# Design review: a minibinder against NADPH azoreductase

Target, NADPH azoreductase: MTTYNVGFLVGSISSNSINRRLARALVKLAPQADLQLTEIPIADLPFYSADHDNAIPAEAAEFKQRIEASDAIILVTPEYNRSLPGVLKNALDTASRPWGDNSFAGKPSAVIGGSIGPIGTAVAQQQLRSILSFLASPELSQPEAYIHMRDGLFTEDGEVTDDSTVEFLVSWLKAVHTHVAKSLSPVT

Starting binder: SERAEKRARLNRAARAILERLAAKGIKVEFSRESVRRLVRDYLGDGPDLDEVVDELERIYREVMERRR

Co-folded model of the target and the binder:
Amino acid sequence: MTTYNVGFLVGSISSNSINRRLARALVKLAPQADLQLTEIPIADLPFYSADHDNAIPAEAAEFKQRIEASDAIILVTPEYNRSLPGVLKNALDTASRPWGDNSFAGKPSAVIGGSIGPIGTAVAQQQLRSILSFLASPELSQPEAYIHMRDGLFTEDGEVTDDSTVEFLVSWLKAVHTHVAKSLSPVT
Amino acid sequence: SERAEKRARLNRAARAILERLAAKGIKVEFSRESVRRLVRDYLGDGPDLDEVVDELERIYREVMERRR
Repeated sequence: MTTYNVGFLVGSISSNSINRRLARALVKLAPQADLQLTEIPIADLPFYSADHDNAIPAEAAEFKQRIEASDAIILVTPEYNRSLPGVLKNALDTASRPWGDNSFAGKPSAVIGGSIGPIGTAVAQQQLRSILSFLASPELSQPEAYIHMRDGLFTEDGEVTDDSTVEFLVSWLKAVHTHVAKSLSPVT
Repeated sequence: SERAEKRARLNRAARAILERLAAKGIKVEFSRESVRRLVRDYLGDGPDLDEVVDELERIYREVMERRR
């Protein structure tokens, strides 16, 4: 079974956020699905401007390379104001430019997120799917992963305290693996 | 050493990134502050950080500034 190197973006820059805990749990569980997850940081990306298209920032060049080198990208998103966070939108804008050098084109992707209520960032994820579609990134459509981050479900270091949640996350990661394998397979 | 191997990989990766972008006509802005942050993130803190940034600036000039 091929092990894929999957980059992940965390749309919360707070060190103690619930989506940071979710990301840590995914990193620990990913080997069970033949995935190796590595964070691609987004907090220090300059705000995108069309002025950058003539000379992109070094941070953008490095960021784009990390996306392009990954077999796939997982986006781990909070939901702010029923939408994706600005830092994550900036990352997507940065990676899509300059015109003709869109780092997400053809790159398999998947979205996941957790919220303290049962929404599980579903509205933010719907918007992300629309953006990824425009960027020509084949994203995992099923199963969807809307995580209700109940108190105590995820520890600060990424341990998951509920067996059914572990089972779901592992099955979701296996679905990501299958999606990556299908997306990267040549068609004869 | 492990750190020396990481430095060599960083230099090769930086050259590859810059050459790919230059071949597409895409310029990269060199900022020592930005590059130092990237180097620190990759290698960790150490007494050699400015030396590594100097190496990357030389690679940048070889690839980007020799093209018109």

All structures and binding effects described here are computed rather than measured.

## The binder's helices

The first mutant has lysine in place of Arg20 and alanine in place of Lys24, both in binder helix 1, and it scores below the starting design, which remains the incumbent. Arg20 forms salt bridges with target Glu68 and Asp101, and Lys24 also pairs with Asp101. The mutant cannot be placed reliably, perhaps because lysine spans these acids less well and alanine has no charge.

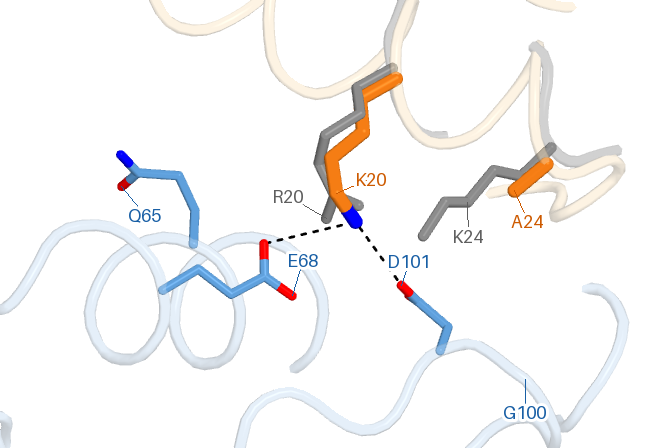
Lysine in place of Arg20 and alanine in place of Lys24 near target Glu68 and Asp101, with old side chains gray, new ones orange and target residues blue. Dashes in these pictures mark polar contacts in a single prediction; the description keeps to bonds found in a majority of the models.

With histidine in place of Arg37 and phenylalanine in place of Leu38, in helix 2, predicted binding is reduced. Arg37 pairs with target Glu59, while Leu38 rests against Ala58, Glu59 and Glu62. No dependable pose emerges, and either lost charge or added bulk could be responsible.

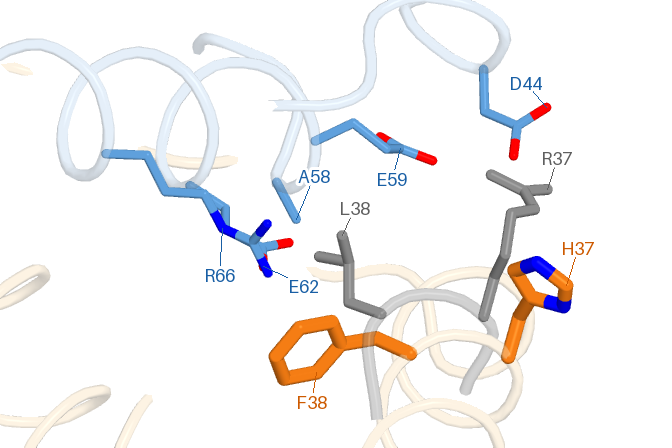
Histidine in place of Arg37 and phenylalanine in place of Leu38, near target Ala58, Glu59 and Glu62.

## The binder's loop

Valine in place of Ile26 leaves predicted binding about unchanged. The smaller branched side chain still meets target Ile56, Pro98 and Asp101, although binder Arg20 loses its bridge to Asp101. The incumbent keeps isoleucine.

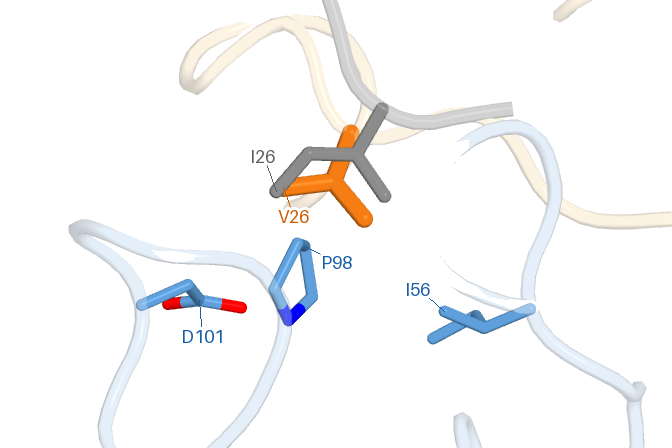
Valine in place of Ile26, with target Ile56, Pro98 and Asp101.

Proline in place of Glu29 is strongly disfavored by the calculation. Glu29 makes a backbone-to-backbone hydrogen bond with target Ile56, and the mutant has no convincing placement. Proline lacks an amide hydrogen and restricts the backbone, which may upset this pairing.

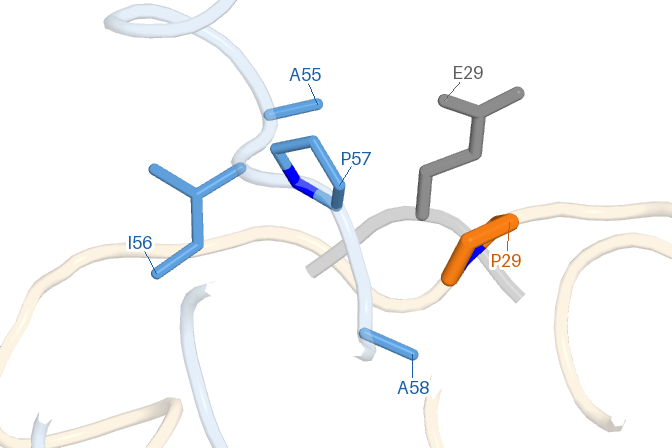
Proline in place of Glu29, overlaid on the earlier pose beside target Ala55 through Ala58.

Methionine in place of Ile26 scores below the incumbent. Where isoleucine sits against target Ile56, Pro98 and Asp101, methionine leaves the pose uncertain. Since valine is tolerated, the site may prefer compact, branched side chains.

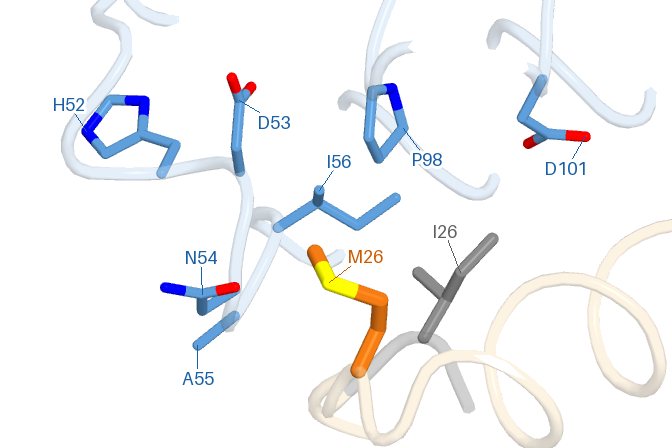
Methionine in place of Ile26, near target Ile56, Pro98 and Asp101.

## Along the target's helix

The mutant with histidine in place of Leu38 is predicted to bind more weakly. Leucine's contacts with target Ala58, Glu59 and Glu62 give way to an unreliable placement, suggesting that a polar ring is a poor stand-in for an aliphatic side chain here.

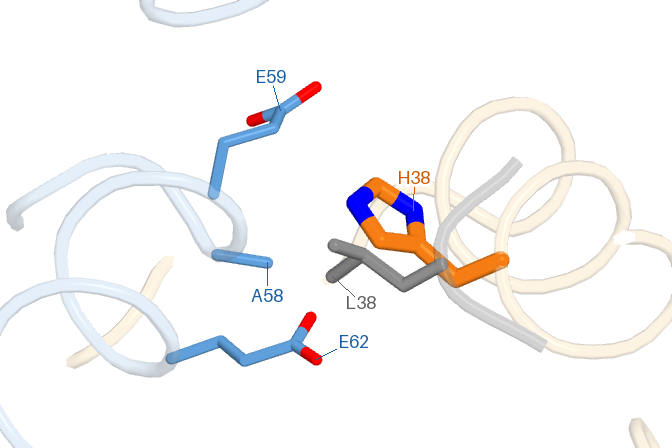
Histidine in place of Leu38, with target Ala58, Glu59 and Glu62.

Lysine in place of Ala14, in helix 1, together with valine in place of Leu38 greatly improves predicted binding, and this mutant becomes the incumbent. Ala14 has no consistent target contact, whereas Lys14 forms a salt bridge with target Glu62 and lies against Gln65. Val38 meets target Glu62 and Arg66. The pose shifts, pairing binder Arg9 with target Asp71 and bringing binder Ala13 against target Gln65 and Glu68, while some contacts go, including binder Ser34's hydrogen bond to target Glu59. The new charge and reduced bulk may both help, but neither is tested alone.

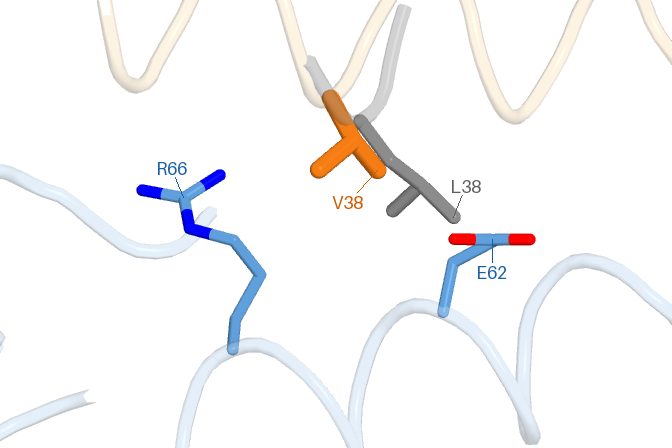
Valine in place of Leu38 near target Glu62 and Arg66, with the old binder overlaid on the new pose.

## The loop's backbone pairing

Valine in place of Glu29 scores far below the new incumbent. Besides its backbone bond to target Ile56, Glu29 now lies against Pro57 and Ala58. The mutant finds no trustworthy pose, possibly because branching close to the backbone crowds this segment.

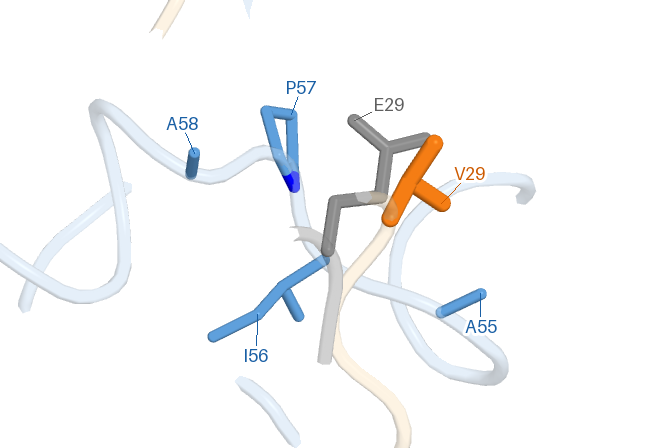
Valine in place of Glu29, beside target Ala55 through Ala58.

With tyrosine in place of Lys27 and arginine in place of Ser31, predicted binding falls sharply. Lys27 makes backbone hydrogen bonds with target Asn54 and Ile56 and contacts Ala55, while Ser31 only grazes Ala58. The mutant's placement is too uncertain to show which loop substitution is at fault.

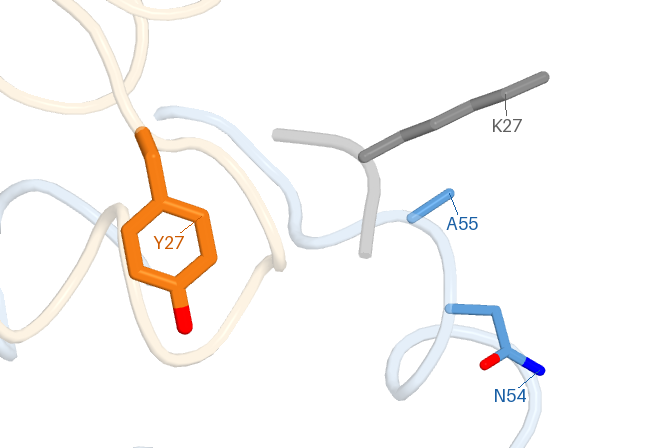
Tyrosine in place of Lys27, overlaid on the earlier pose near target Asn54 and Ala55.

## Around the target's aspartates

Asparagine in place of Leu21, in helix 1, is favored by the calculation and carried forward. Leucine lies against target Ile56, Pro98 and Asp101; asparagine instead hydrogen-bonds to Asp101, and binder Glu29 gains packing against target Ile56. An amide is plausibly a better neighbor for the carboxylate than a hydrocarbon is.

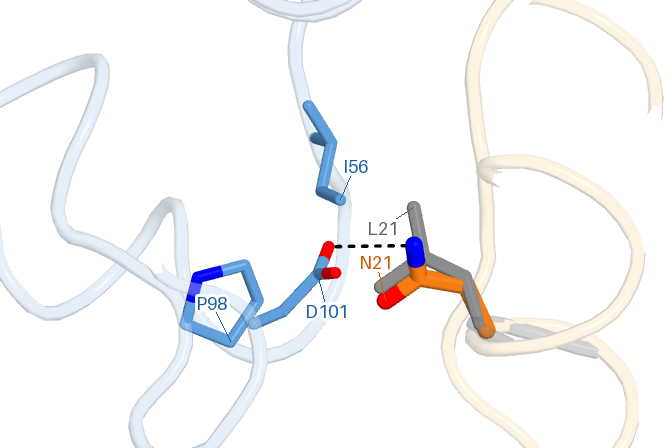
Asparagine in place of Leu21, with target Ile56, Pro98 and Asp101.

A mutant with methionine in place of both Arg9 and Val38 is predicted to bind much more weakly. Arg9, in helix 1, pairs with target Asp71 and hydrogen-bonds to the backbone of Ala69, while Met9 holds no lasting contact. Met38 trades target Glu62 and Arg66 for Ala58 as the pose shifts. Losing the charged anchor seems costly, though its effect cannot be separated from that of the longer residue at 38.

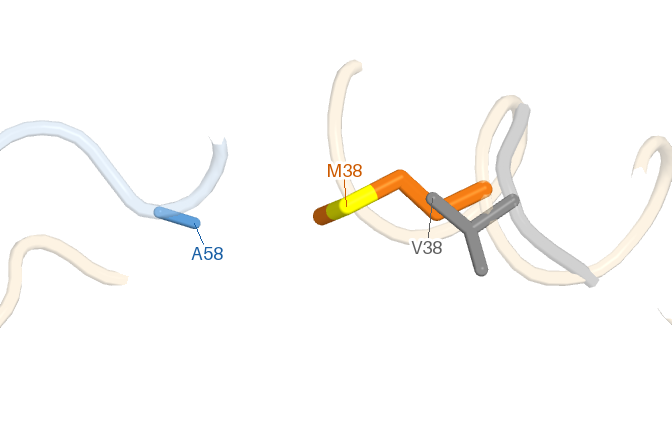
Methionine in place of Val38 near target Ala58, with the old binder overlaid on the new pose.

Arginine in place of Lys24 greatly reduces predicted binding. In the incumbent, Lys24 only brushes target Trp99, Gly100 and Asp101, yet the mutant cannot be positioned with confidence. The charge is conserved, and these light contacts do not explain the drop.

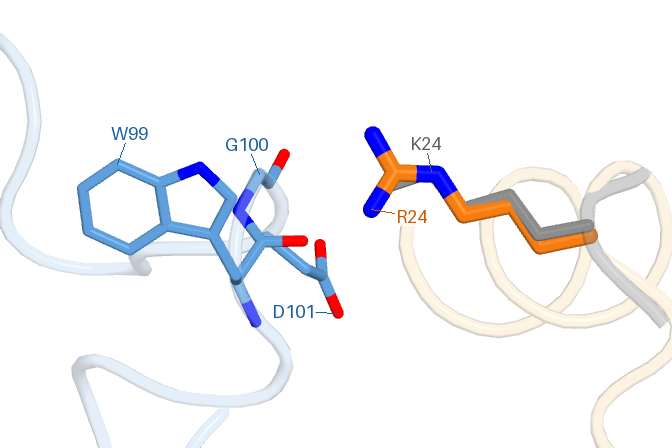
Arginine in place of Lys24, overlaid on the earlier pose near target Trp99, Gly100 and Asp101.

Histidine in place of Asn21 scores far below the incumbent. The ring settles against target Ile56 and Pro98 without the hydrogen bond to Asp101, although binder Lys24 gains a salt bridge there. Both leucine and histidine trail asparagine, suggesting that this hydrogen bond matters more than packing.

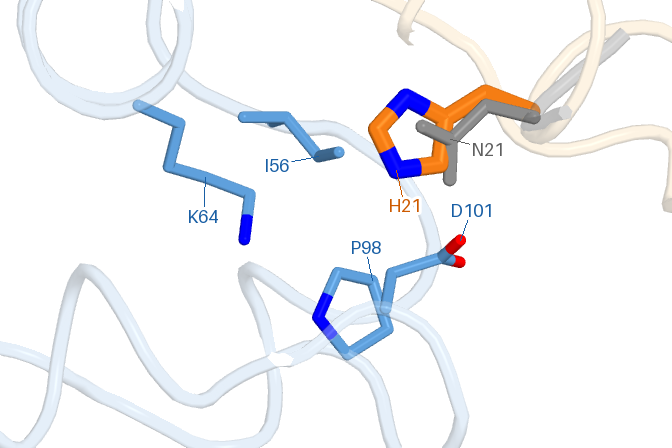
Histidine in place of Asn21, near target Ile56, Pro98 and Asp101.

## The loop and the middle of helix 1

Proline in place of Glu29, now on the current incumbent, is heavily disfavored by the calculation. Glutamate supplies the backbone bond to target Ile56 and packing along Ile56, Pro57 and Ala58. With proline the pose is again unresolved, consistent with a backbone requirement that persists in the shifted complex.

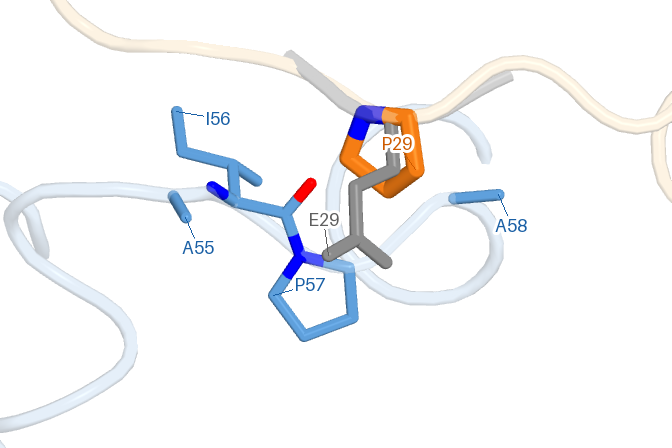
Proline in place of Glu29, superimposed on the earlier pose beside target Ala55 through Ala58.

Tyrosine in place of Ile17 reduces predicted binding. Isoleucine contacts target Lys64, Gln65 and Glu68, while the ring covers Ala61, Lys64 and Gln65. Binder Leu10 and Ala13 lose their contacts with Gln65.

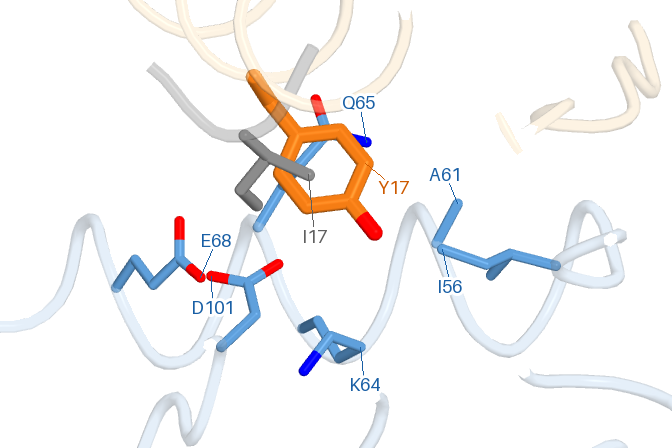
Tyrosine in place of Ile17, near target Ala61, Lys64, Gln65 and Glu68.

Phenylalanine in place of Ile17 scores above the incumbent and is kept. It covers the same target residues as tyrosine, and binder Lys14 gains a hydrogen bond to target Gln65. Binder Leu10 again loses its hold on Gln65, and binder Glu2 its hydrogen bond to target Gln36. The rings differ only by a hydroxyl, so the site appears to welcome an aromatic face but not that polar tip.

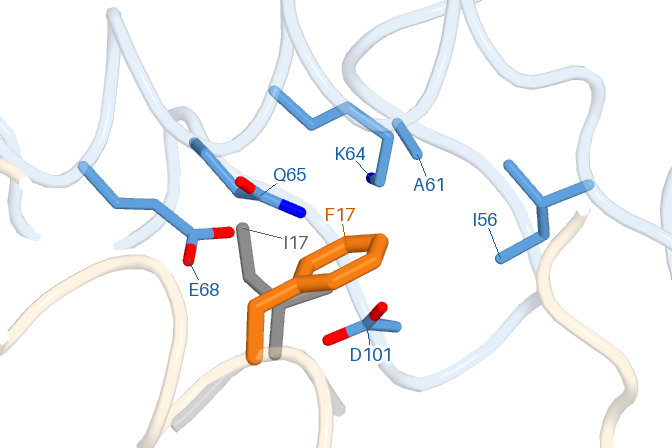
Phenylalanine in place of Ile17, near target Ala61, Lys64, Gln65 and Glu68.

With tryptophan in place of Leu10 and leucine in place of Glu29, predicted binding is greatly reduced. Leu10 merely skims target Arg66, whereas Trp10 contacts Gln65, Arg66 and Ala69 and adds a backbone hydrogen bond with Gln65. Leu29 keeps the backbone bond to target Ile56 but no longer reaches Ala58. Binder Glu2, Lys6 and Arg9 lose contacts with target Gln36, Thr38 and Asn5, respectively. The large indole may displace the start of helix 1, but Leu29 could also be responsible.

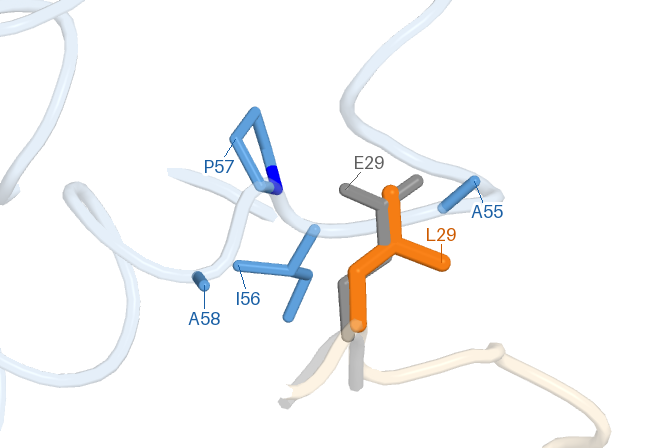
Leucine in place of Glu29, beside target Ala55 through Ala58.

## The whole interface

The best design carries Lys14, Phe17, Asn21 and Val38, scores far above the start and has a confidently predicted interface.

Final binder: SERAEKRARLNRAKRAFLERNAAKGIKVEFSRESVRRVVRDYLGDGPDLDEVVDELERIYREVMERRR

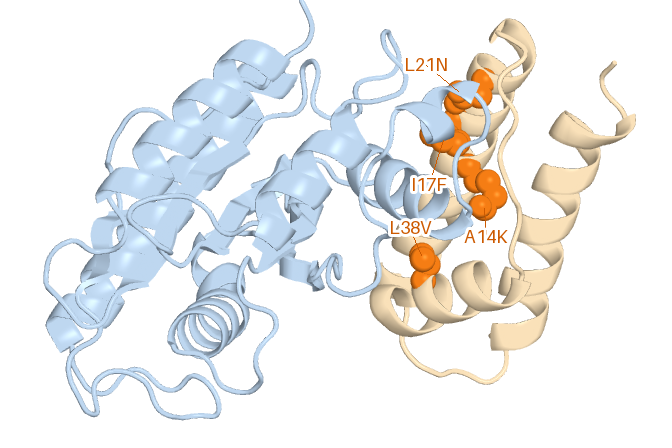
The final complex, with the target pale blue, the binder pale orange and side chains that differ from the start as orange spheres.

The predictions favor a helix 1 that offers positive charges to the target's acids: Arg9 to Asp71, Lys14 to Glu62, and Arg20 to Glu68 and Asp101. They also favor phenylalanine at binder position 17 against the target's helix, and a small amide at 21 that hydrogen-bonds to target Asp101. Compact, branched side chains suit binder positions 26 (isoleucine or valine) and 38 (valine, tested only alongside Lys14). The binder's loop should keep Lys27 and Glu29, whose backbones pair with the target around Ile56.

The calculation disfavors proline or valine at 29, methionine at 26, histidine at 21 or 38, tyrosine at 17 and arginine at 24. Every mutant that replaces Glu29 scores far below its incumbent, so that residue is best left alone.